Designing a nanobody against a bacterial PadR family transcriptional regulator

The target, a PadR family transcriptional regulator, has this sequence: MDVQLKRGILGGMVLSILKSGDTYGYELTEKITRQLDIAEMTLYPILRRFETQGCLTTYSIEYGGRLRKYYRITPEGRKKLAEIKAELIELRQIIDSIIGGDGIGGHSNE

The binder, a nanobody of 120 residues, starts as: QLQLVESGGGLVQPGGSLRLSCEASGFTFSISNMAWYRQAPGKQRELVAFITSGGSTDYADSVKGRFTISRDNAKNTVYLQMNSLRPEDTAIYYCAKIEIGESGGVPTYWGKGTPVTVSS

Folding the sequences together gives this model.
């Protein structure tokens, strides 16, 4: 899969996972790489951008002197995810048309 | 009003197992982060296990591999399965609701605790 296409999907995947609950970066990376083959370094710039944009926040939990950083989706992040989902639904319909060789804008039938 | 009620503690021999339960009420459990803490005599209360609303878990190094935290949102309950218990696990175990403050995750509500004694 092309790197630019992967990057375009990755933002939606991050916010979708965080909508299901807070998690930390290593676990988030593992969840994403089950579905999309990406380098871990590609993920962290996206997380930082979302934090700067207000789509997620972070906090730490201390385990006997060790700190673990968790990510949490914000209301702005949930709104962004809804926008991404709408765009992806439209894209899926176009992709189905391309792969099936049918019309545009719906289920592809012949 | 918020309540956290722990149960399942008791006396057990080294190498044994116990399962602690914490039933929650008075708040929306399914979106809350929960934890187990413990306090041994003469020691500070310490974090044992943490679970997010979405089920992400982590543990203090001293219990990793032996203890498992879990939750059942339908029952508003968080559990701690404690296996391969050692005398140093002897403590009062507390269920806590974790809220996120400026300094990180902070326990804001506690149960009364359930005592666990590991002794031959």
């Amino acid at each position: 899969m092309d790197v630019q296409l992967k990057r375009g999907i990755l933002g939606g995947m991050v916010l979708s996972i965080l909508k299901s609950g807070d998690t930390y970066g290593y676990e988030l990376t593992e969840k994403i790489t089950r579905q999309l083959d990406i380098a871990e370094m590609t993920l962290y710039p996206i997380l930082r951008r979302f934090e700067t944009q207000g789509c997620l926040t972070t906090y730490s939990i201390e385990y006997g002197g060790r700190l673990r950083k968790y990510y949490r989706i914000t209301p702005e992040g949930r709104k962004k995810l809804a926008e991404i989902k709408a765009e992806l639904i439209e894209l899926r319909q176009i992709i189905d048309s391309i792969i099936g060789g049918d019309g545009i804008g719906g289920h592809s039938n012949e | 009003q918020l309540q956290l009620v722990e149960s399942g503690g008791g006396l057990v021999q080294p190498g044994g197992s116990l399962r602690l339960s914490c039933e929650a009420s008075g708040f929306t459990f399914s979106i809350s982060n929960m934890a187990w803490y413990r306090q041994a005599p003469g020691k500070q209360r310490e974090l044992v296990a943490f679970i997010t609303s979405g089920g992400s878990t982590d543990y203090a190094d001293s219990v990793k591999g032996r203890f498992t935290i879990s939750r059942d949102n339908a029952k508003n309950t968080v559990y701690l399965q404690m296996n391969s218990l050692r005398p140093e696990d002897t403590a009062i175990y507390y269920c806590a609701k974790i809220e996120i403050g400026e300094s990180g995750g902070v326990p804001t509500y506690w149960g009364k605790g359930t005592p666990v004694t590991v002794s031959s």

The site lies mainly on the target's strands, which present Tyr59, Ile61, Tyr63 and Tyr70 alongside Arg66, Arg68 and Arg72, with Asp22 on a loop and Glu27 on a helix. Numbering is sequential along each chain and follows no antibody scheme. All structures and effects on binding described here are computed, and none has been measured.

What happens if the binder's CDR2 takes threonine 52 to tryptophan and aspartate 58 to tyrosine? The variant is predicted to bind far worse than the starting design. Thr52 rests against target Asp22 and Tyr70 and hydrogen bonds to the Asp22 backbone, while Asp58 forms a salt bridge with target Arg68. Large rings may crowd these spots, but the variant has no reliable placement, and neither substitution can be blamed alone.

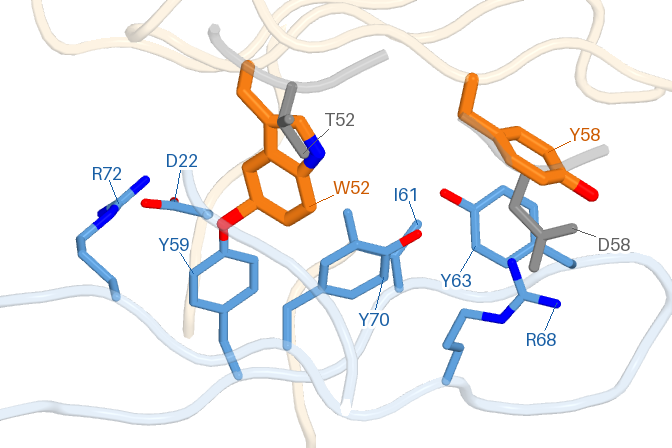
Threonine 52 to tryptophan and aspartate 58 to tyrosine, with old side chains gray, new ones orange, and target residues including Asp22, Arg68 and Tyr70 blue. Here and below, any dashes link polar atoms that lie close in one sampled model; the text goes by what most predictions agree on, which may be fewer bonds.

Does the binder's tyrosine 59 to phenylalanine, in CDR2, make a difference? Predicted binding stays about the same, and the substitution is not kept. The tyrosine only grazes target Tyr63 and Arg66, and the phenylalanine hydrogen bonds to Arg66 through its backbone. The missing hydroxyl seems to matter little.

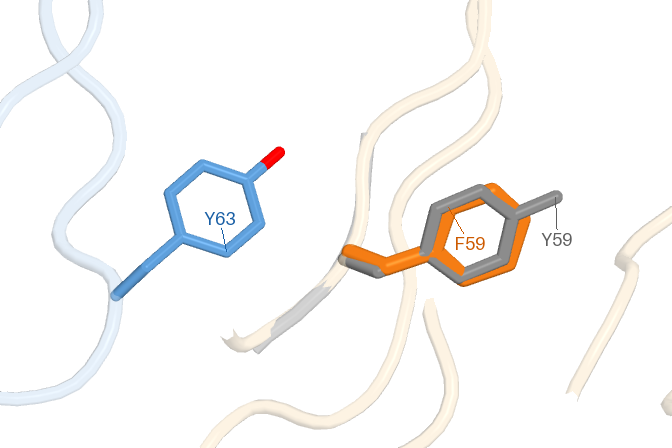
Binder tyrosine 59 to phenylalanine, beside target Tyr63.

How do isoleucine 100 to phenylalanine and glycine 104 to serine fare in CDR3? Together they are predicted to bind worse than the starting design. Ile100 lies against target Tyr59, while Gly104 just brushes that residue and Ser60. The new contacts are uncertain, so either the ring's bulk or the loss of glycine's flexibility could be responsible.

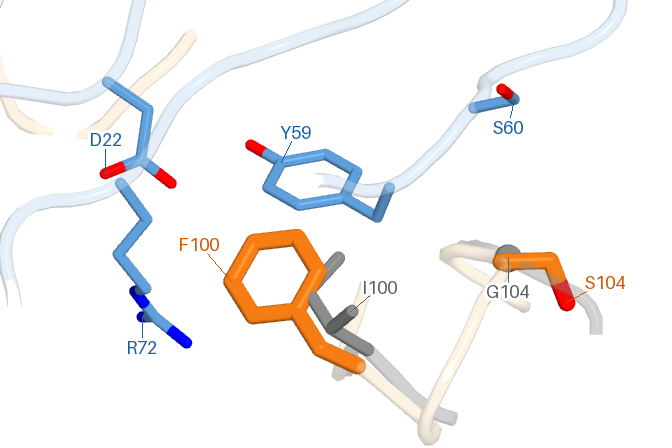
Isoleucine 100 to phenylalanine and glycine 104 to serine, near target Tyr59, Ser60 and Arg72.

What about phenylalanine 50 to tryptophan, in CDR2? This variant is predicted to bind far worse. Phe50 nestles among target Ile61, Tyr63 and Tyr70, and with tryptophan no convincing complex emerges. Both residues are aromatic, which suggests that the larger ring does not fit the space.

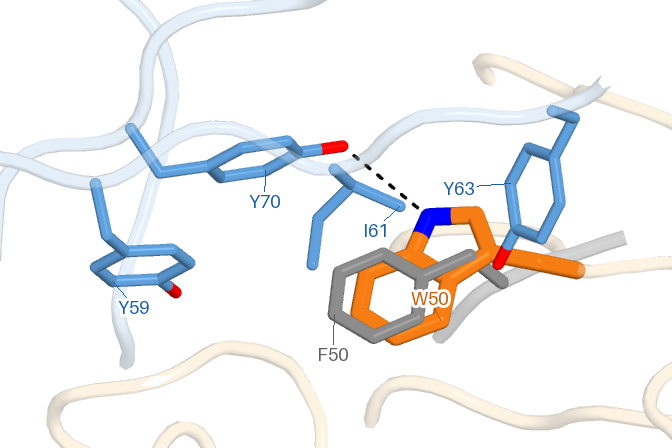
Phenylalanine 50 to tryptophan, among target Ile61, Tyr63 and Tyr70.

What follows from threonine 52 to serine in CDR2 with glycine 105 to lysine in CDR3? Predicted binding is far worse than at the start. Serine lacks a methyl group that may help Thr52 sit against target Asp22 and Tyr70. Lysine could disturb the backbone hydrogen bond between binder Gly105 and target Ser60. Without a dependable structure, both explanations remain open.

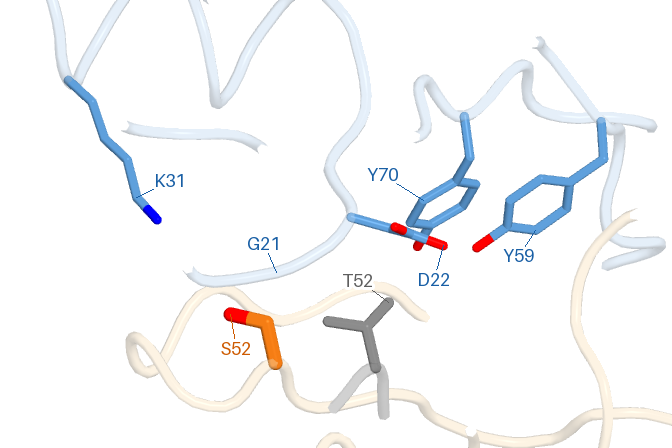
Threonine 52 to serine, near target Asp22 and Tyr70.

How does the binder respond to tyrosine 59 to glutamine with isoleucine 100 to tyrosine? It is predicted to bind worse. Binder Tyr59 hardly reaches the target, whereas Ile100 leans on the target's Tyr59. An aromatic ring at 100 again accompanies a loss, but the new contacts are unresolved and the glutamine may contribute.

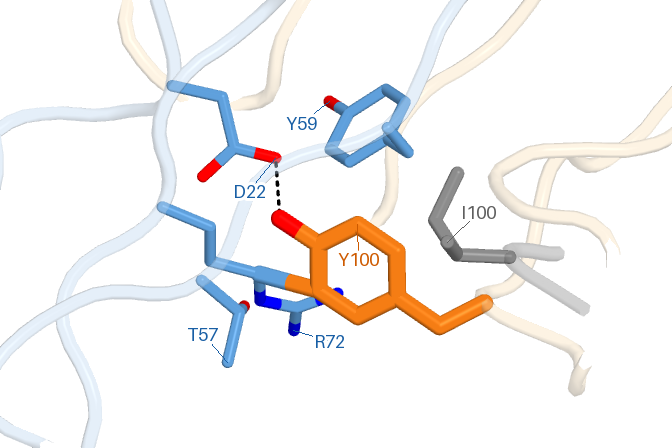
Isoleucine 100 to tyrosine, near target Tyr59 and Arg72.

What does serine 56 to arginine do in CDR2? The result is predicted to bind far worse than the starting design. Ser56 touches target Thr23 and hydrogen bonds to Glu27. Arginine could in principle pair with that glutamate, yet the variant finds no clear position on the target, so small size probably matters more here than complementary charge.

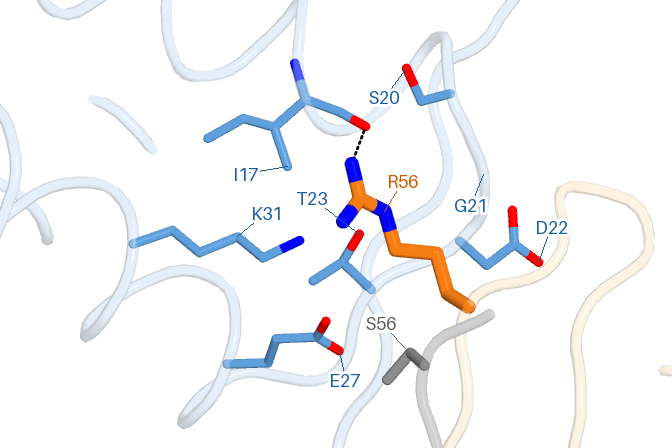
Serine 56 to arginine, near target Thr23, Glu27 and Lys31.

And aspartate 58 to serine in CDR2, together with isoleucine 98 to threonine in CDR3? Binding is predicted to be far worse. Serine cannot keep Asp58's salt bridge to target Arg68 and offers less surface to Tyr63. Threonine adds polarity where Ile98 skims target Ile61. Either could hurt, and the modelled complex is too uncertain to say which.

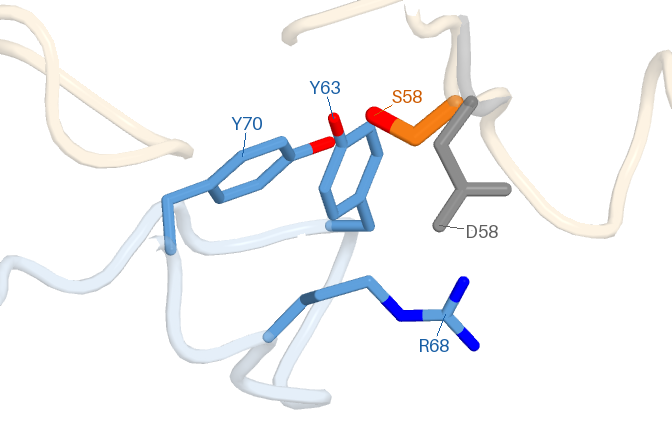
Aspartate 58 to serine, overlaid on the earlier design's pose beside target Tyr63, Arg68 and Tyr70.

What comes of isoleucine 100 to proline, in CDR3? The variant is predicted to bind better and becomes the best design so far. Proline keeps the contact with target Tyr59 and also meets Arg72, which gains a salt bridge to binder Glu99. Because proline restricts the backbone, it may hold the loop in a shape that suits this surface, something the aromatic replacements would not do.

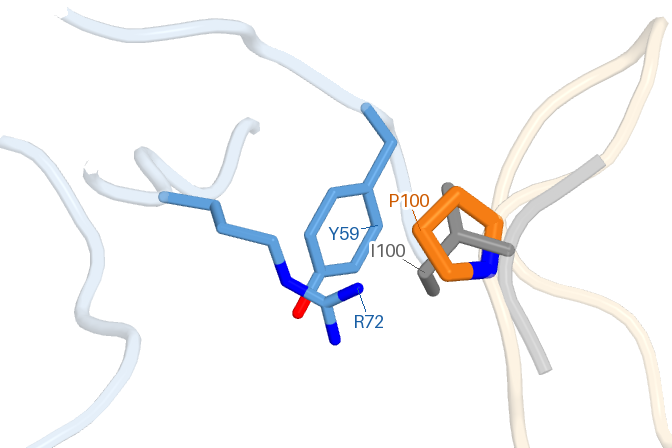
Isoleucine 100 to proline, beside target Tyr59 and Arg72.

With Pro100 in place, what do aspartate 58 to isoleucine in CDR2 and valine 106 to leucine in CDR3 do? This design is predicted to bind better, and both substitutions carry forward. Position 58 gives up its salt bridges, by now to target Arg66 and Arg68, and the isoleucine fits against Ile61, Tyr63, Arg68 and Tyr70. Leu106 reaches target Tyr59, where valine had no lasting contact. Nonpolar packing seems to outweigh the lost charge pairing, though this trial cannot divide the credit.

Neighbouring contacts shift too. Binder Ser56 trades target Thr23 for packing and a hydrogen bond with Tyr70, and the backbone of binder Thr57 bonds to target Arg68. Binder Phe50 loses target Tyr63, and binder Tyr59 loses a backbone bond to target Arg66.

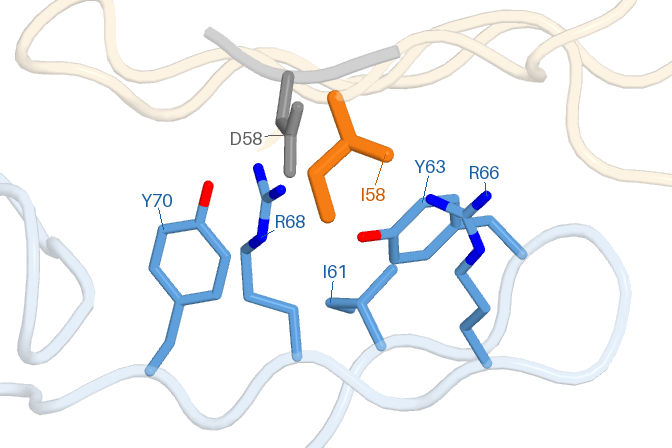
Aspartate 58 to isoleucine, among target Ile61, Tyr63, Arg66, Arg68 and Tyr70.

Does glycine 101 to aspartate, in CDR3, matter? The variant is predicted to bind far worse than the best design so far. Gly101 has no consistent contact with the target and the variant cannot be placed reliably, so contacts do not explain the loss.

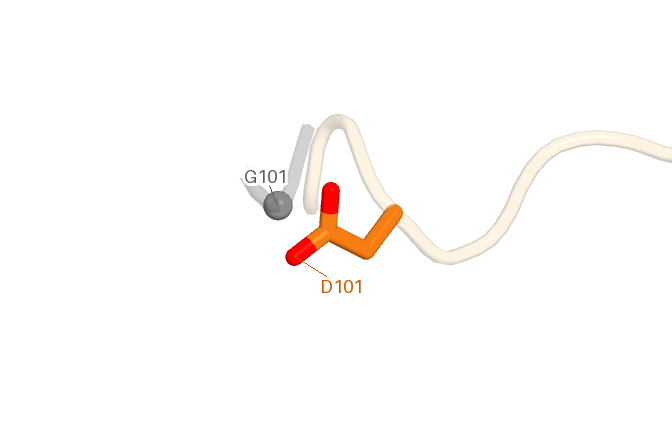
Glycine 101 to aspartate, with no target residue close enough to draw.

What if the binder now takes serine 56 to arginine along with tyrosine 59 to leucine? It is predicted to bind far worse, with no trustworthy structure. Ser56 now hydrogen bonds to target Glu27 and Tyr70, while binder Tyr59 scarcely meets target Tyr63. Arginine is the likelier cause, given its earlier effect alone.

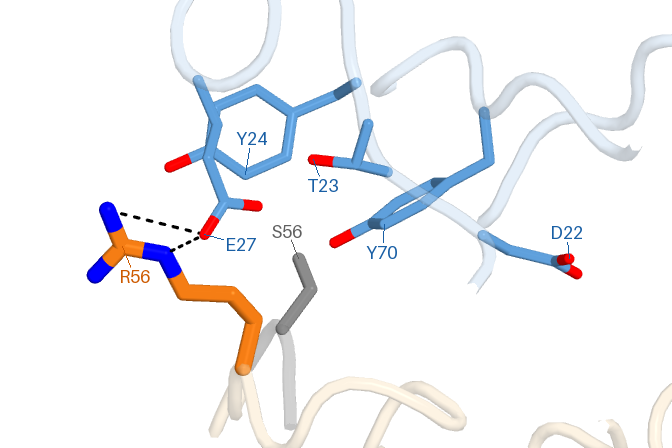
Serine 56 to arginine, near target Tyr24, Glu27 and Tyr70.

What is the effect of isoleucine 58 to aspartate, which restores the starting residue? Predicted binding becomes far worse. Leu106 stays, so this trial isolates the value of Ile58. The aspartate's contacts are uncertain, but a short, charged side chain probably cannot replace isoleucine's packing against target Ile61, Tyr63, Arg68 and Tyr70, even with an arginine there to pair with.

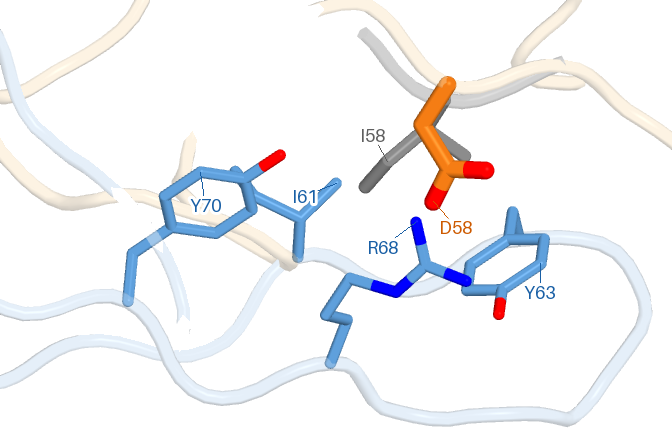
Isoleucine 58 to aspartate, overlaid on the earlier design's pose among target Ile61, Tyr63, Arg68 and Tyr70.

How does serine 56 to threonine compare with the best design so far? It is predicted to bind far worse. Threonine retains a hydroxyl that could bond to target Glu27 and Tyr70, yet no well-defined complex results. Taken with the arginine trials, this suggests that even an extra methyl group is too much here.

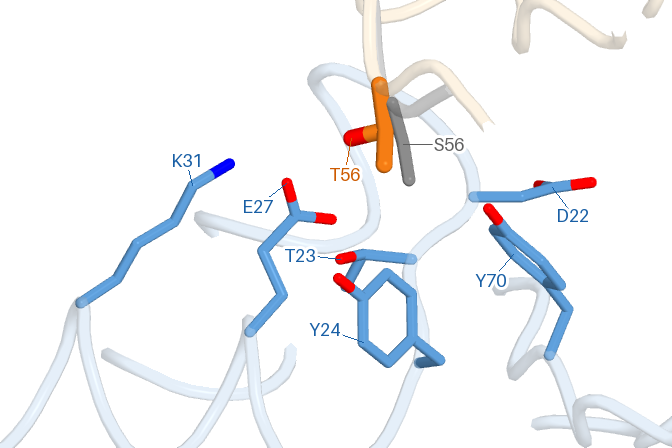
Serine 56 to threonine, overlaid on the earlier design's pose near target Thr23, Glu27 and Tyr70.

Where do asparagine 33 to arginine in CDR1 and proline 107 to lysine in CDR3 lead? The design is predicted to bind better, and both are kept. Asn33 hydrogen bonds to target Asp22 and Tyr59. Arg33 makes a salt bridge with Asp22 and lies against Tyr59 while still hydrogen bonding to it. This comes despite a nearby like charge, target Arg72, which loses its salt bridge to binder Glu99. Position 107 makes no regular contact before or after, so the contacts point to Arg33, although Lys107 could act through loop shape.

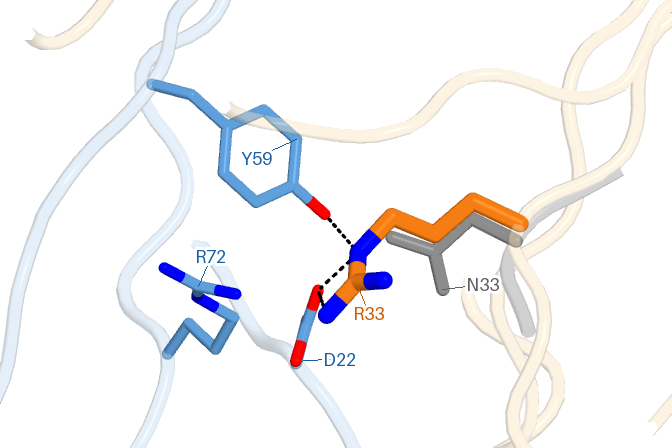
Asparagine 33 to arginine, beside target Asp22, Tyr59 and Arg72.

What happens with glycine 101 to glutamine? Predicted binding is essentially unchanged, so glycine stays. Gly101 now lightly brushes target Arg72, and glutamine makes no stable contact. Since a side chain is tolerated here, the earlier loss may reflect aspartate's particular charge or shape.

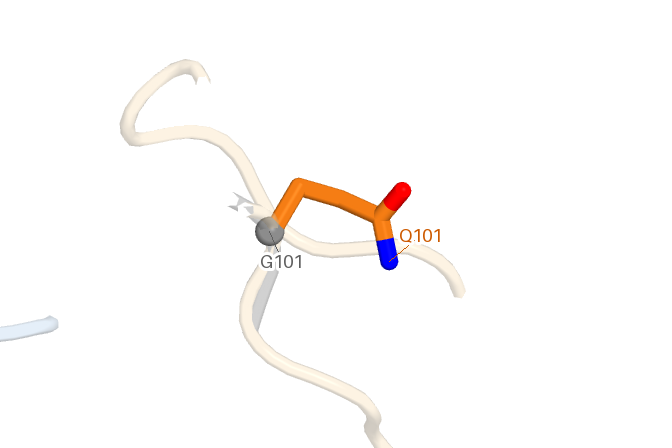
Glycine 101 to glutamine, with no target residue near enough to show.

How do serine 53 to tyrosine and isoleucine 58 to tryptophan fare in CDR2? They are predicted to bind far worse than the best design so far. Ser53 only skirts target Gly21, while Ile58 sits among target Ile61, Tyr63, Arg68 and Tyr70. Tryptophan may overfill that patch, but the variant's placement is doubtful and the tyrosine could also interfere.

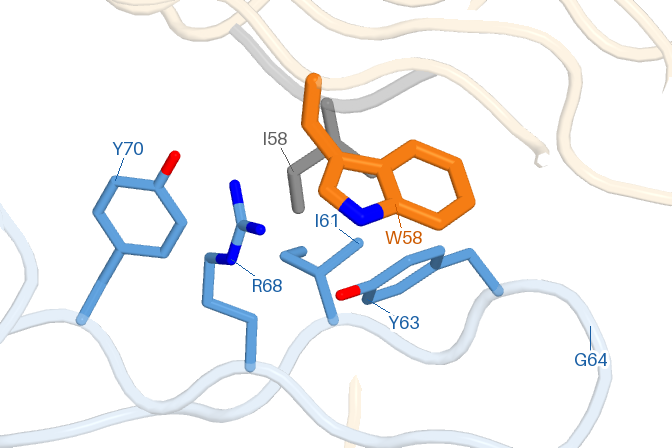
Isoleucine 58 to tryptophan, overlaid on the earlier design's pose among target Ile61, Tyr63, Arg68 and Tyr70.

What about threonine 52 to tyrosine with serine 53 to glutamine? This pair is predicted to bind far worse, and its contacts cannot be assigned. Thr52 rests on target Asp22 and Tyr70, with binder Ser53 near target Gly21. Both substitutions add bulk beside the target's loop, where there may be little room.

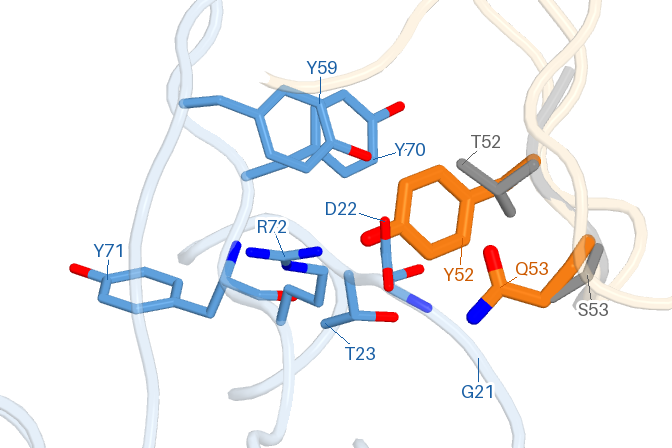
Threonine 52 to tyrosine and serine 53 to glutamine, overlaid on the earlier design's pose near target Gly21, Asp22 and Tyr70.

The best design overall carries Arg33, Ile58, Pro100, Leu106 and Lys107. It is predicted to bind far better than the starting design, through a confidently modelled interface.

Its sequence is: QLQLVESGGGLVQPGGSLRLSCEASGFTFSISRMAWYRQAPGKQRELVAFITSGGSTIYADSVKGRFTISRDNAKNTVYLQMNSLRPEDTAIYYCAKIEPGESGGLKTYWGKGTPVTVSS

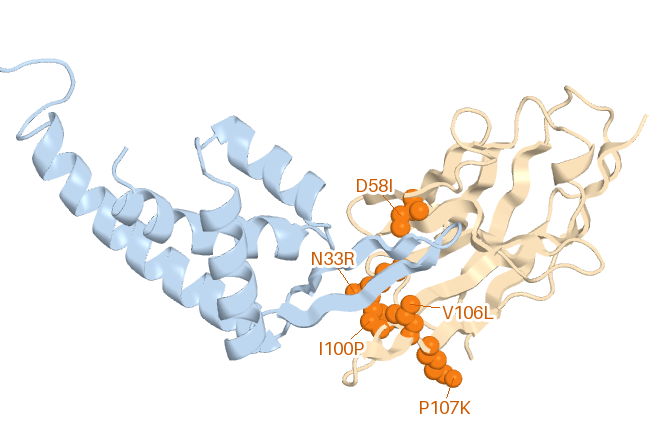
The whole final complex, with the target pale blue, the binder pale orange and the side chains that differ from the start as orange spheres.

The predictions favor a binder that covers the target's strands with closely fitting nonpolar side chains: Phe50 and Ile58 on target Ile61 and Tyr70, with Ile58 and framework Leu47 on target Tyr63. In CDR3 they favor proline at 100, which joins Leu106 against target Tyr59. The target's acidic residues are best met by a small hydrogen bonding serine at 56 for Glu27 and, probably, an arginine at 33 for Asp22, with threonine retained at 52.

The predictions disfavor tryptophan at binder position 50, larger residues at 56, and aspartate at 58 or 101. Aromatic rings at 52, 53, 58 and 100 also look unpromising, though each appears only alongside another substitution. At this site, a side chain's fit appears to count for more than an opposite charge alone.